Student: The target is the regulatory protein RecX from an Omnitrophica bacterium: MGDELKKAKNLAFRLLKYRDRSERELVNRLRKKKVSKEVIEKVIAELKSLSLLDDRKFAKSWIQERIRRGYGLLKIKAELKEKGIDQDLLKDLLENLNKDEWVLPQIRELAQKRIKKYNKIDLNVKRKVLSYLARRGFPYEKVIRVLKEL

The starting design is a 92-residue minibinder: MSKSEKKKEALLKEIEEFKKKLKKLYKKLKKKLKKKGDPSAVYQLSIDYHMGMNSLSGLESLVSSSDSSSIDDLSELFKRLKFSVKKSLQNN

Predicted complex (target, then binder):
Amino acid sequence: MGDELKKAKNLAFRLLKYRDRSERELVNRLRKKKVSKEVIEKVIAELKSLSLLDDRKFAKSWIQERIRRGYGLLKIKAELKEKGIDQDLLKDLLENLNKDEWVLPQIRELAQKRIKKYNKIDLNVKRKVLSYLARRGFPYEKVIRVLKEL
Amino acid sequence: MSKSEKKKEALLKEIEEFKKKLKKLYKKLKKKLKKKGDPSAVYQLSIDYHMGMNSLSGLESLVSSSDSSSIDDLSELFKRLKFSVKKSLQNN
């Protein structure tokens, strides 16, 4: 137990030095290294008690970074669900990011930037931009509304 | 003392020095926000500060209780936390 606990903590430190992690992500990474359930629980409990593992903190940081990289709410929500962020926390954190006053300017900026990569702006280009932004997690209807204004 | 024990002591000193700087920054920002009359922003600043201080104190505990094999990784964790905590206070 003591040697396994030390190795598991060292693995956790290596993961945390790069970014915040969700509880589920850290549990899954320790499981893949064959760390026993008892040791995983001890590592998770200790890191939570020291405020070094926190799903809210992780989710806020994840949302900020994904928005900065030009991802839409649908993709961000799916990613956070996969990371084990619960529904109530998702609803709380994503409430304001769903509003048109926040998302339409973001879509517009990204669409204009993407359109500049083409010599000629026609219907084919607009279809490519729509597909690109939809894959990044922006709702189709909002992207279409923006593209009609361009 | 060993090279790694010197690293551990140096890291603990750096964390303590940063906590002192963070407390000073918090007091300065709190005064500025109070003059603006924005109690919601003052409240959010307080939350971010105390969360940051808790994480830094937790890191101090980890460094103190860890052996030499962890110190480089914990030093990198400190650098990341230092940056993120400063950013959270200055963005609010």

Where do they meet?

Tutor: On a mostly helical, lysine-rich face of RecX. The binder's second helix sets Leu62 against target Phe13, Leu50 and Leu52, while its third helix runs past target Asn10, Phe13, Leu16 and Lys17 to the loop around Asp20. All structures and binding effects here are computed estimates, untested by experiment.

Student: The first trial makes the binder replacements Asp67Glu and Ser69Asn. Should we expect a downgrade?

Tutor: Yes, a predicted downgrade. Glu67 keeps the loop's salt bridge to target Lys6, and Asn69 only grazes target Asn10. Binder Ser70 loses its packing on target Phe13, so the longer side chains may shift the helix, though their effects can't be separated.

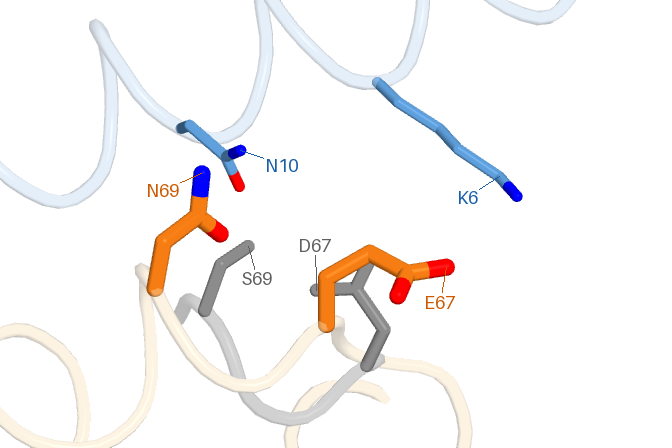
Asp67Glu and Ser69Asn near target Lys6 and Asn10, with old side chains gray, new ones orange and target residues blue. Only one of the repeated predictions is pictured each time, with dashes for its possible hydrogen bonds; the description keeps to bonds found in a majority of the models.

Student: Is predicted binding better after Ser69Asp and Arg80Asn?

Tutor: No, it's far worse, with no reliable placement on the target. Binder Arg80, in the third helix, normally hydrogen-bonds to the target's Leu16 backbone, lies against Tyr18 and Arg19, and forms a salt bridge with Asp20. Asparagine lacks that reach and charge, a likely cause, although Asp69 may contribute.

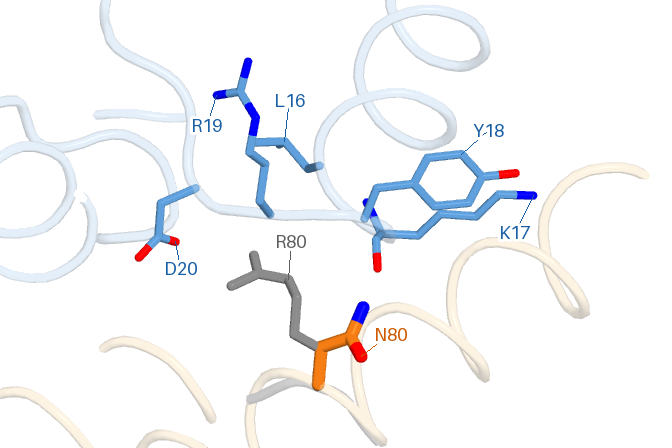
Arg80Asn laid onto the parent pose, near target Leu16 through Asp20.

Student: Do Asp73Tyr and Leu81Tyr make a weaker binder in the model?

Tutor: Yes, weaker. Both sit in the third helix. Tyr73 lies against target Asn10, Phe13 and Arg14, and Tyr81 against Leu52, but Asp73's salt bridge to target Lys17 is gone. The added packing may not repay that loss, or either ring may fit poorly.

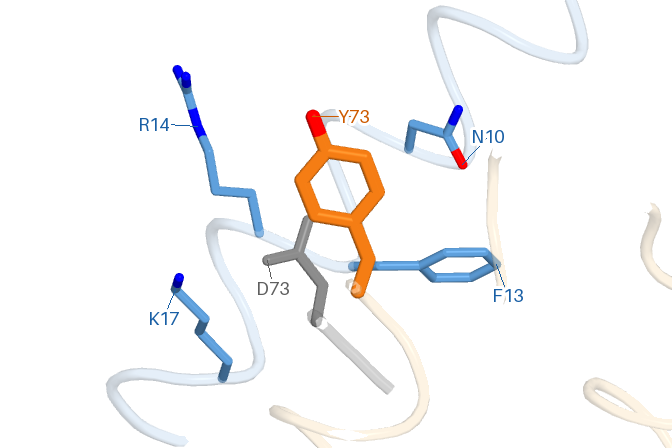
Asp73Tyr among target Asn10, Phe13, Arg14 and Lys17.

Student: Should Asn54Thr be considered a downgrade?

Tutor: No, it's predicted to be essentially a lateral move. Either side chain, on the second helix, only brushes target Leu50 and Ser51. Hydrogen bonds from binder Ser55 to target Lys57 and binder Ser70 to target Asn10 disappear, suggesting neither is essential.

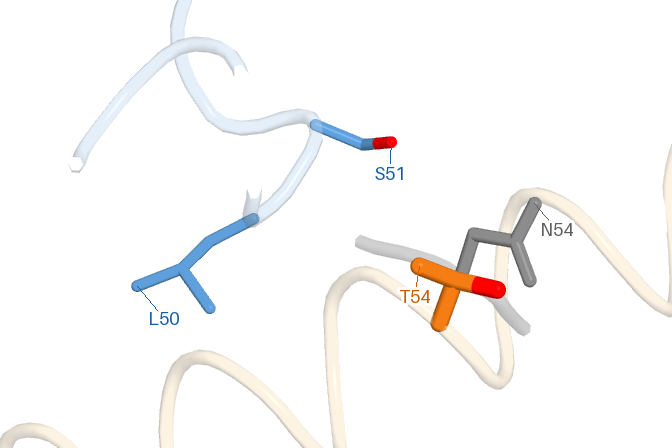
Asn54Thr beside target Leu50 and Ser51.

Student: Does the model give better binding after Gly58Met and Asp73Gln?

Tutor: No, much worse, and it finds no convincing pose. Binder Gly58, in the second helix, faces target Leu50 and Leu52, where methionine may have no room. Glutamine also removes the charge paired with target Lys17, so either could be responsible.

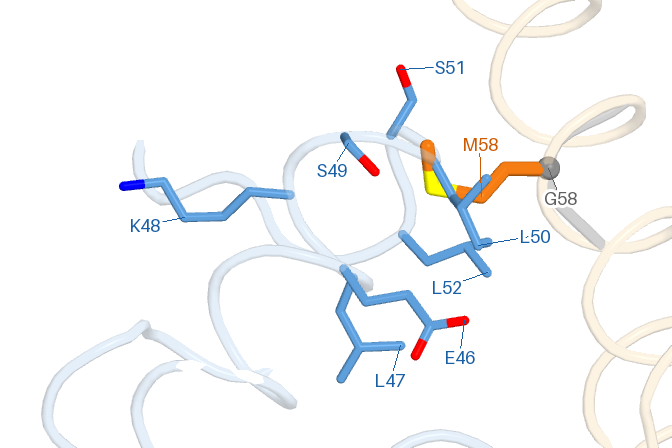
Gly58Met laid onto the parent pose, near target Glu46 through Leu52.

Student: Are Ser55Asn and Leu62Gln expected to weaken binding?

Tutor: Yes, greatly, and the pose changes. Ser55 leaves target Ser51 and Lys57; as asparagine it meets target Leu74 and the Tyr140 backbone. Gln62 ends up against target Glu141. A polar amide probably suits Leu62's hydrophobic patch poorly, though that replacement isn't tested alone.

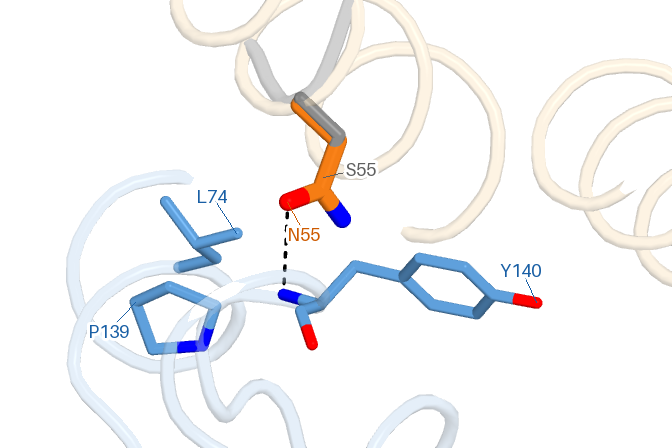
Ser55Asn, with the old binder laid onto the new pose, near target Leu74, Pro139 and Tyr140.

Student: Is Leu81Phe by itself a step down from the parent sequence?

Tutor: Yes, a step down in the prediction. Leucine only skims target Leu52 and Lys57, whereas phenylalanine rests against Leu52. The contacts don't explain the decline, but with the tyrosine trial it suggests that a ring is unhelpful here.

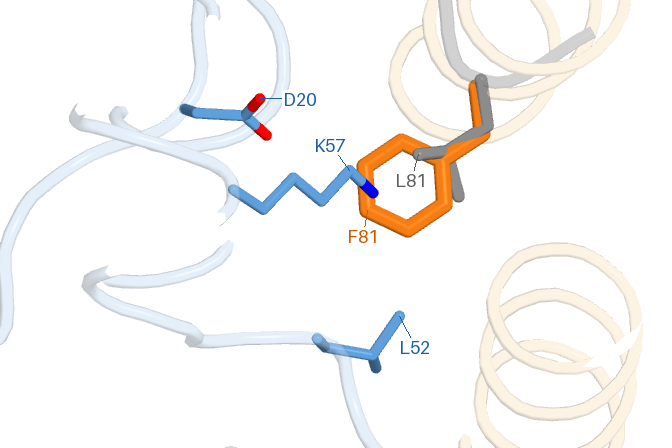
Leu81Phe near target Asp20, Leu52 and Lys57.

Student: Is modelled binding better after Leu62Pro and Ser70Val?

Tutor: No, it's far worse. The binder sits differently, and neither residue keeps a lasting target contact, where both predecessors lie on target Phe13. Proline tends to disrupt helices, and branched valine may crowd that ring; either could contribute.

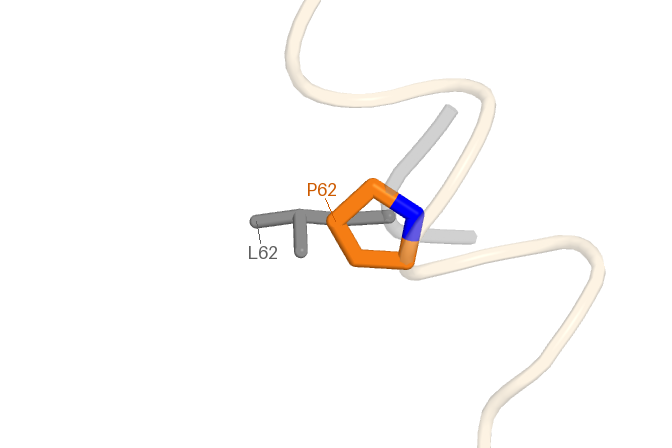
Leu62Pro, with the old binder laid onto the new pose and no target residue close enough to draw.

Student: Do Gly58Phe and Arg80Trp make a weaker predicted binder?

Tutor: Yes, much weaker, with no dependable pose. Phenylalanine adds bulk facing target Leu50 and Leu52, while tryptophan cannot supply arginine's salt bridge to target Asp20. Both are plausible causes.

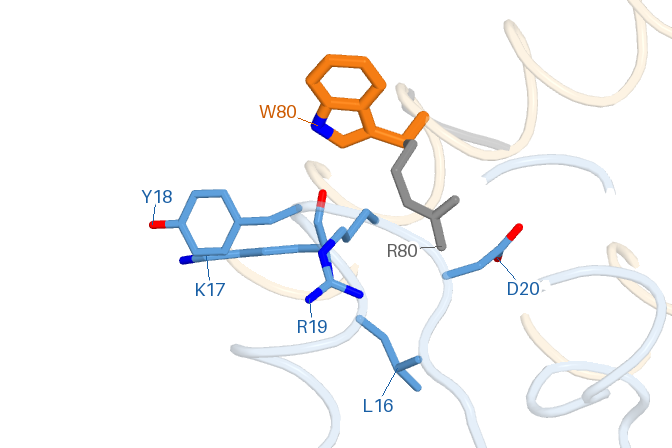
Arg80Trp laid onto the parent pose, near target Leu16 through Asp20.

Student: Would Asn54Gly with Ser61Gln count as a downgrade?

Tutor: No, the prediction is about level. Gly54 stays in faint contact with target Leu50 and Ser51, and Gln61 settles against Leu50, which serine only grazes. These second-helix positions seem peripheral, and position 54 apparently needs no particular side chain.

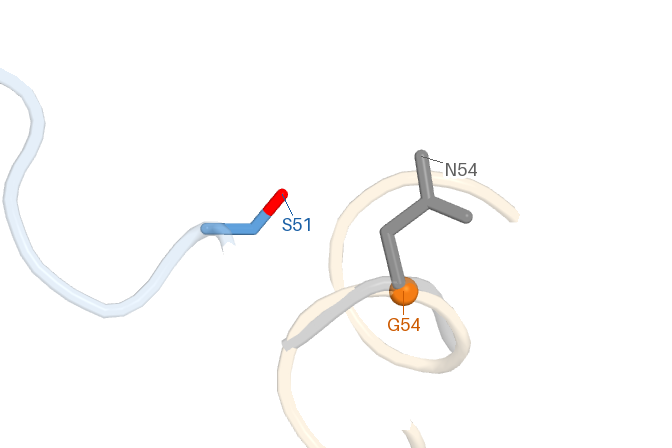
Asn54Gly beside target Ser51.

Student: Should we expect better binding after Glu76Asn and Arg80Lys?

Tutor: No, the prediction is far worse, and the placement becomes uncertain. Lysine keeps the charge but lacks arginine's broad guanidinium group, which may be needed to engage target Leu16 and Asp20 together. However, replacing binder Glu76 also removes an acid lying against target Lys17.

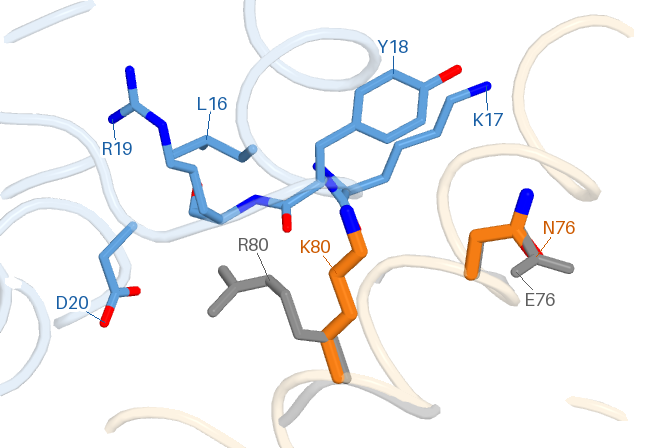
Arg80Lys and Glu76Asn laid onto the parent pose, near target Leu16 through Asp20.

Student: Does Asp67Thr weaken the computed binding?

Tutor: Yes, it's weaker. Threonine touches target Lys6 but cannot form the salt bridge, and binder Ser70 loses its hold on target Asn10 and Phe13. Since the glutamate variant also slips, aspartate's short reach may matter along with its charge.

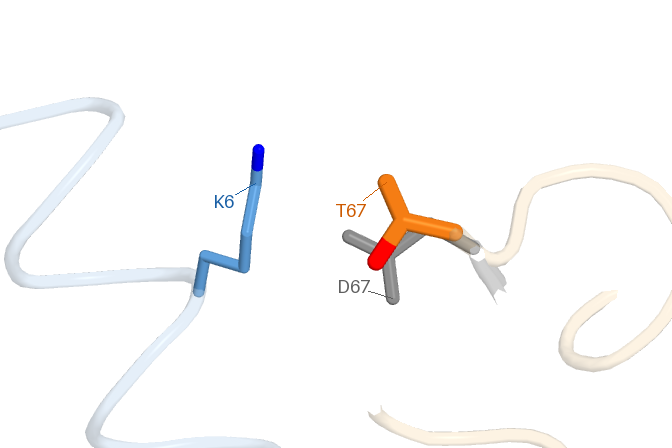
Asp67Thr beside target Lys6.

Student: Are Leu77Ile and Arg80Asn a downgrade from the parent sequence?

Tutor: Yes, a large predicted downgrade, without a trustworthy pose. Binder Leu77 rests on target Leu16 and Lys17, and isoleucine's different branching may fit less well. Losing Arg80's hold on the neighboring target loop could also explain it.

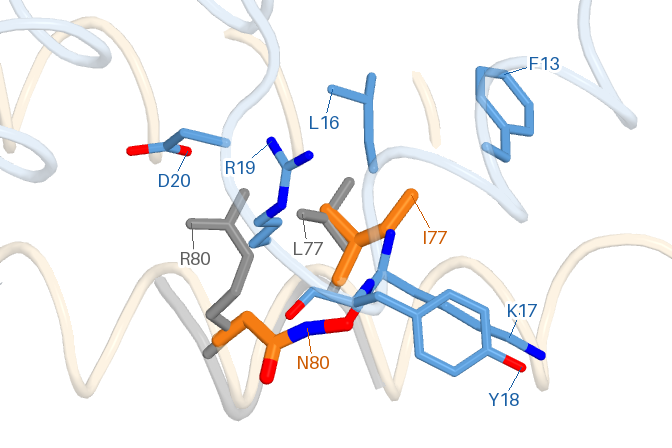
Arg80Asn and Leu77Ile near target Phe13 and Leu16 through Asp20.

Student: Is binding predicted to be better after Gly58Asn and Leu81Ala?

Tutor: No, far worse, with no well-defined complex. Both original residues contact target Leu52 only lightly. Every side chain tried at 58 accompanies a lost pose, hinting that the helix needs close approach there, but shrinking Leu81 could matter too.

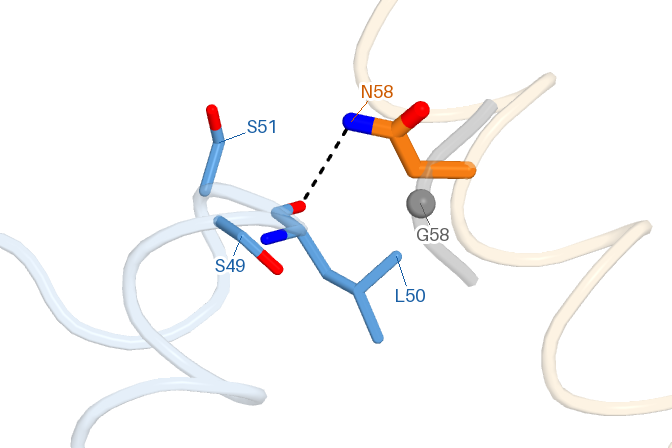
Gly58Asn near target Ser49, Leu50 and Ser51.

Student: Does Ser70Ala make this a weaker binder in the model?

Tutor: No, a stronger one, and it becomes the parent sequence. Alanine gives up the hydrogen bond to target Asn10 but stays on Phe13, which binder Asp73 now also touches. Binder Ser69 bonds to Asn10 instead. A small, nonpolar, helix-favoring residue probably suits the ring better.

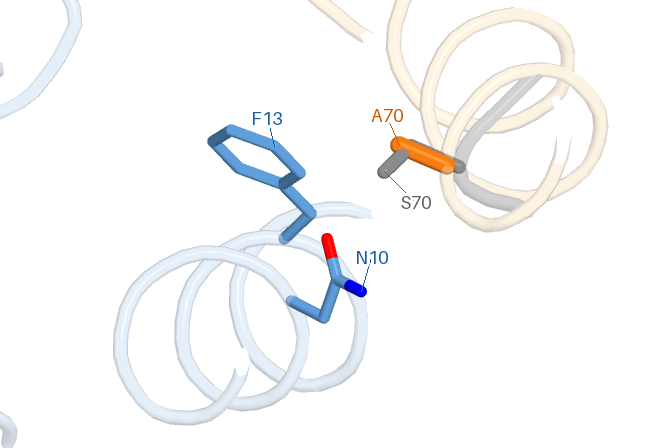
Ser70Ala beside target Asn10 and Phe13.

Student: Should Ser61Asp with Ser69Arg be considered a downgrade from that parent?

Tutor: Yes, the model makes it a downgrade. Neither new residue holds a target contact, so Ser69's hydrogen bond to target Asn10 is lost. Arginine may be repelled by target Lys6, and aspartate is an unlikely partner for target Leu50.

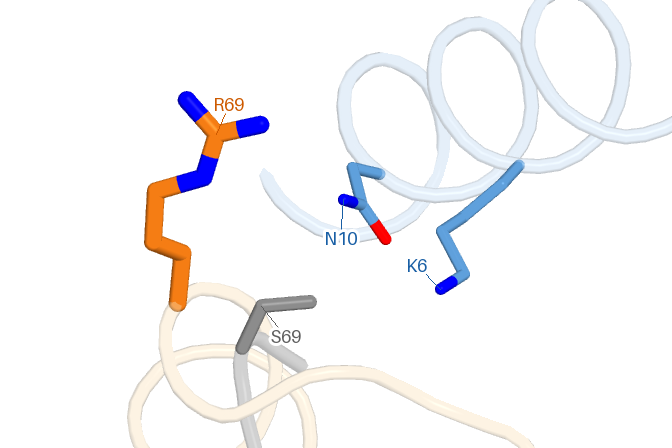
Ser69Arg near target Lys6 and Asn10.

Student: Is computed binding better after Ile47Glu and Ser84Gln?

Tutor: Better, yes, and both are kept. Neither original residue has a consistent target contact. Gln84, on the third helix, hydrogen-bonds to target Asp20 and Lys57, while Glu47, on the second, just reaches target Lys60. Binder Met51 also settles on Lys57. Glutamine's bonds are a plausible source of the gain, but the pair shares the credit.

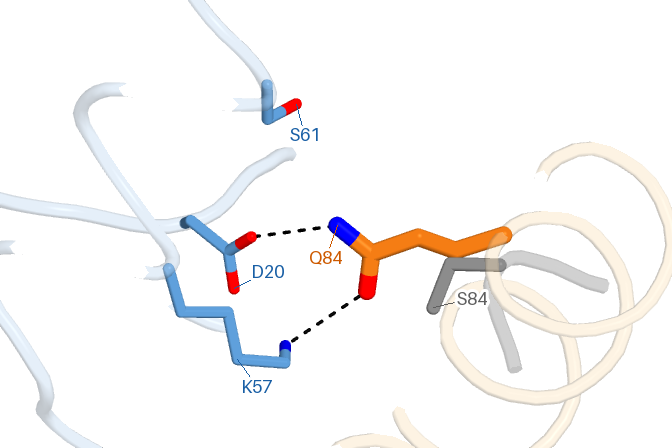
Ser84Gln near target Asp20, Lys57 and Ser61.

Student: Which design comes out best overall?

Tutor: The one carrying Ile47Glu, Ser70Ala and Ser84Gln, predicted to be far better than the start, with a confidently modelled interface: MSKSEKKKEALLKEIEEFKKKLKKLYKKLKKKLKKKGDPSAVYQLSEDYHMGMNSLSGLESLVSSSDSSAIDDLSELFKRLKFQVKKSLQNN

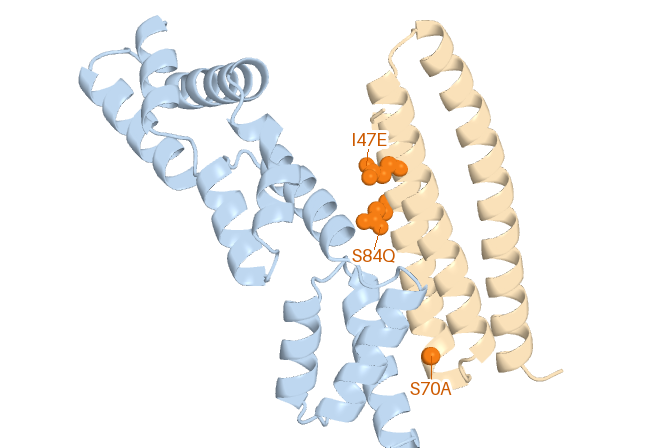
The final complex, with the target pale blue, the binder pale orange and changed side chains as orange spheres.

Student: What does this target want from a binder?

Tutor: The predictions favor a nonpolar center, with binder Leu62, Ala70 and Leu74 around target Phe13, and binder Leu77 on target Leu16 and Lys17. Around it they favor matched polar partners: binder Asp67 for target Lys6, Ser69 for Asn10, Asp73 and Glu76 by Lys17, Arg80 for the Leu16 backbone and Asp20, and Gln84 for Asp20 and Lys57, together with Glu47 near Lys60.

They argue against replacing Arg80 or Leu62, adding a side chain at 58, or removing the acid at 73, although all that evidence comes from paired replacements. Single replacements disfavor threonine at 67 and phenylalanine at 81. Position 54 looks tolerant, and extra packing alone doesn't reliably improve predicted binding.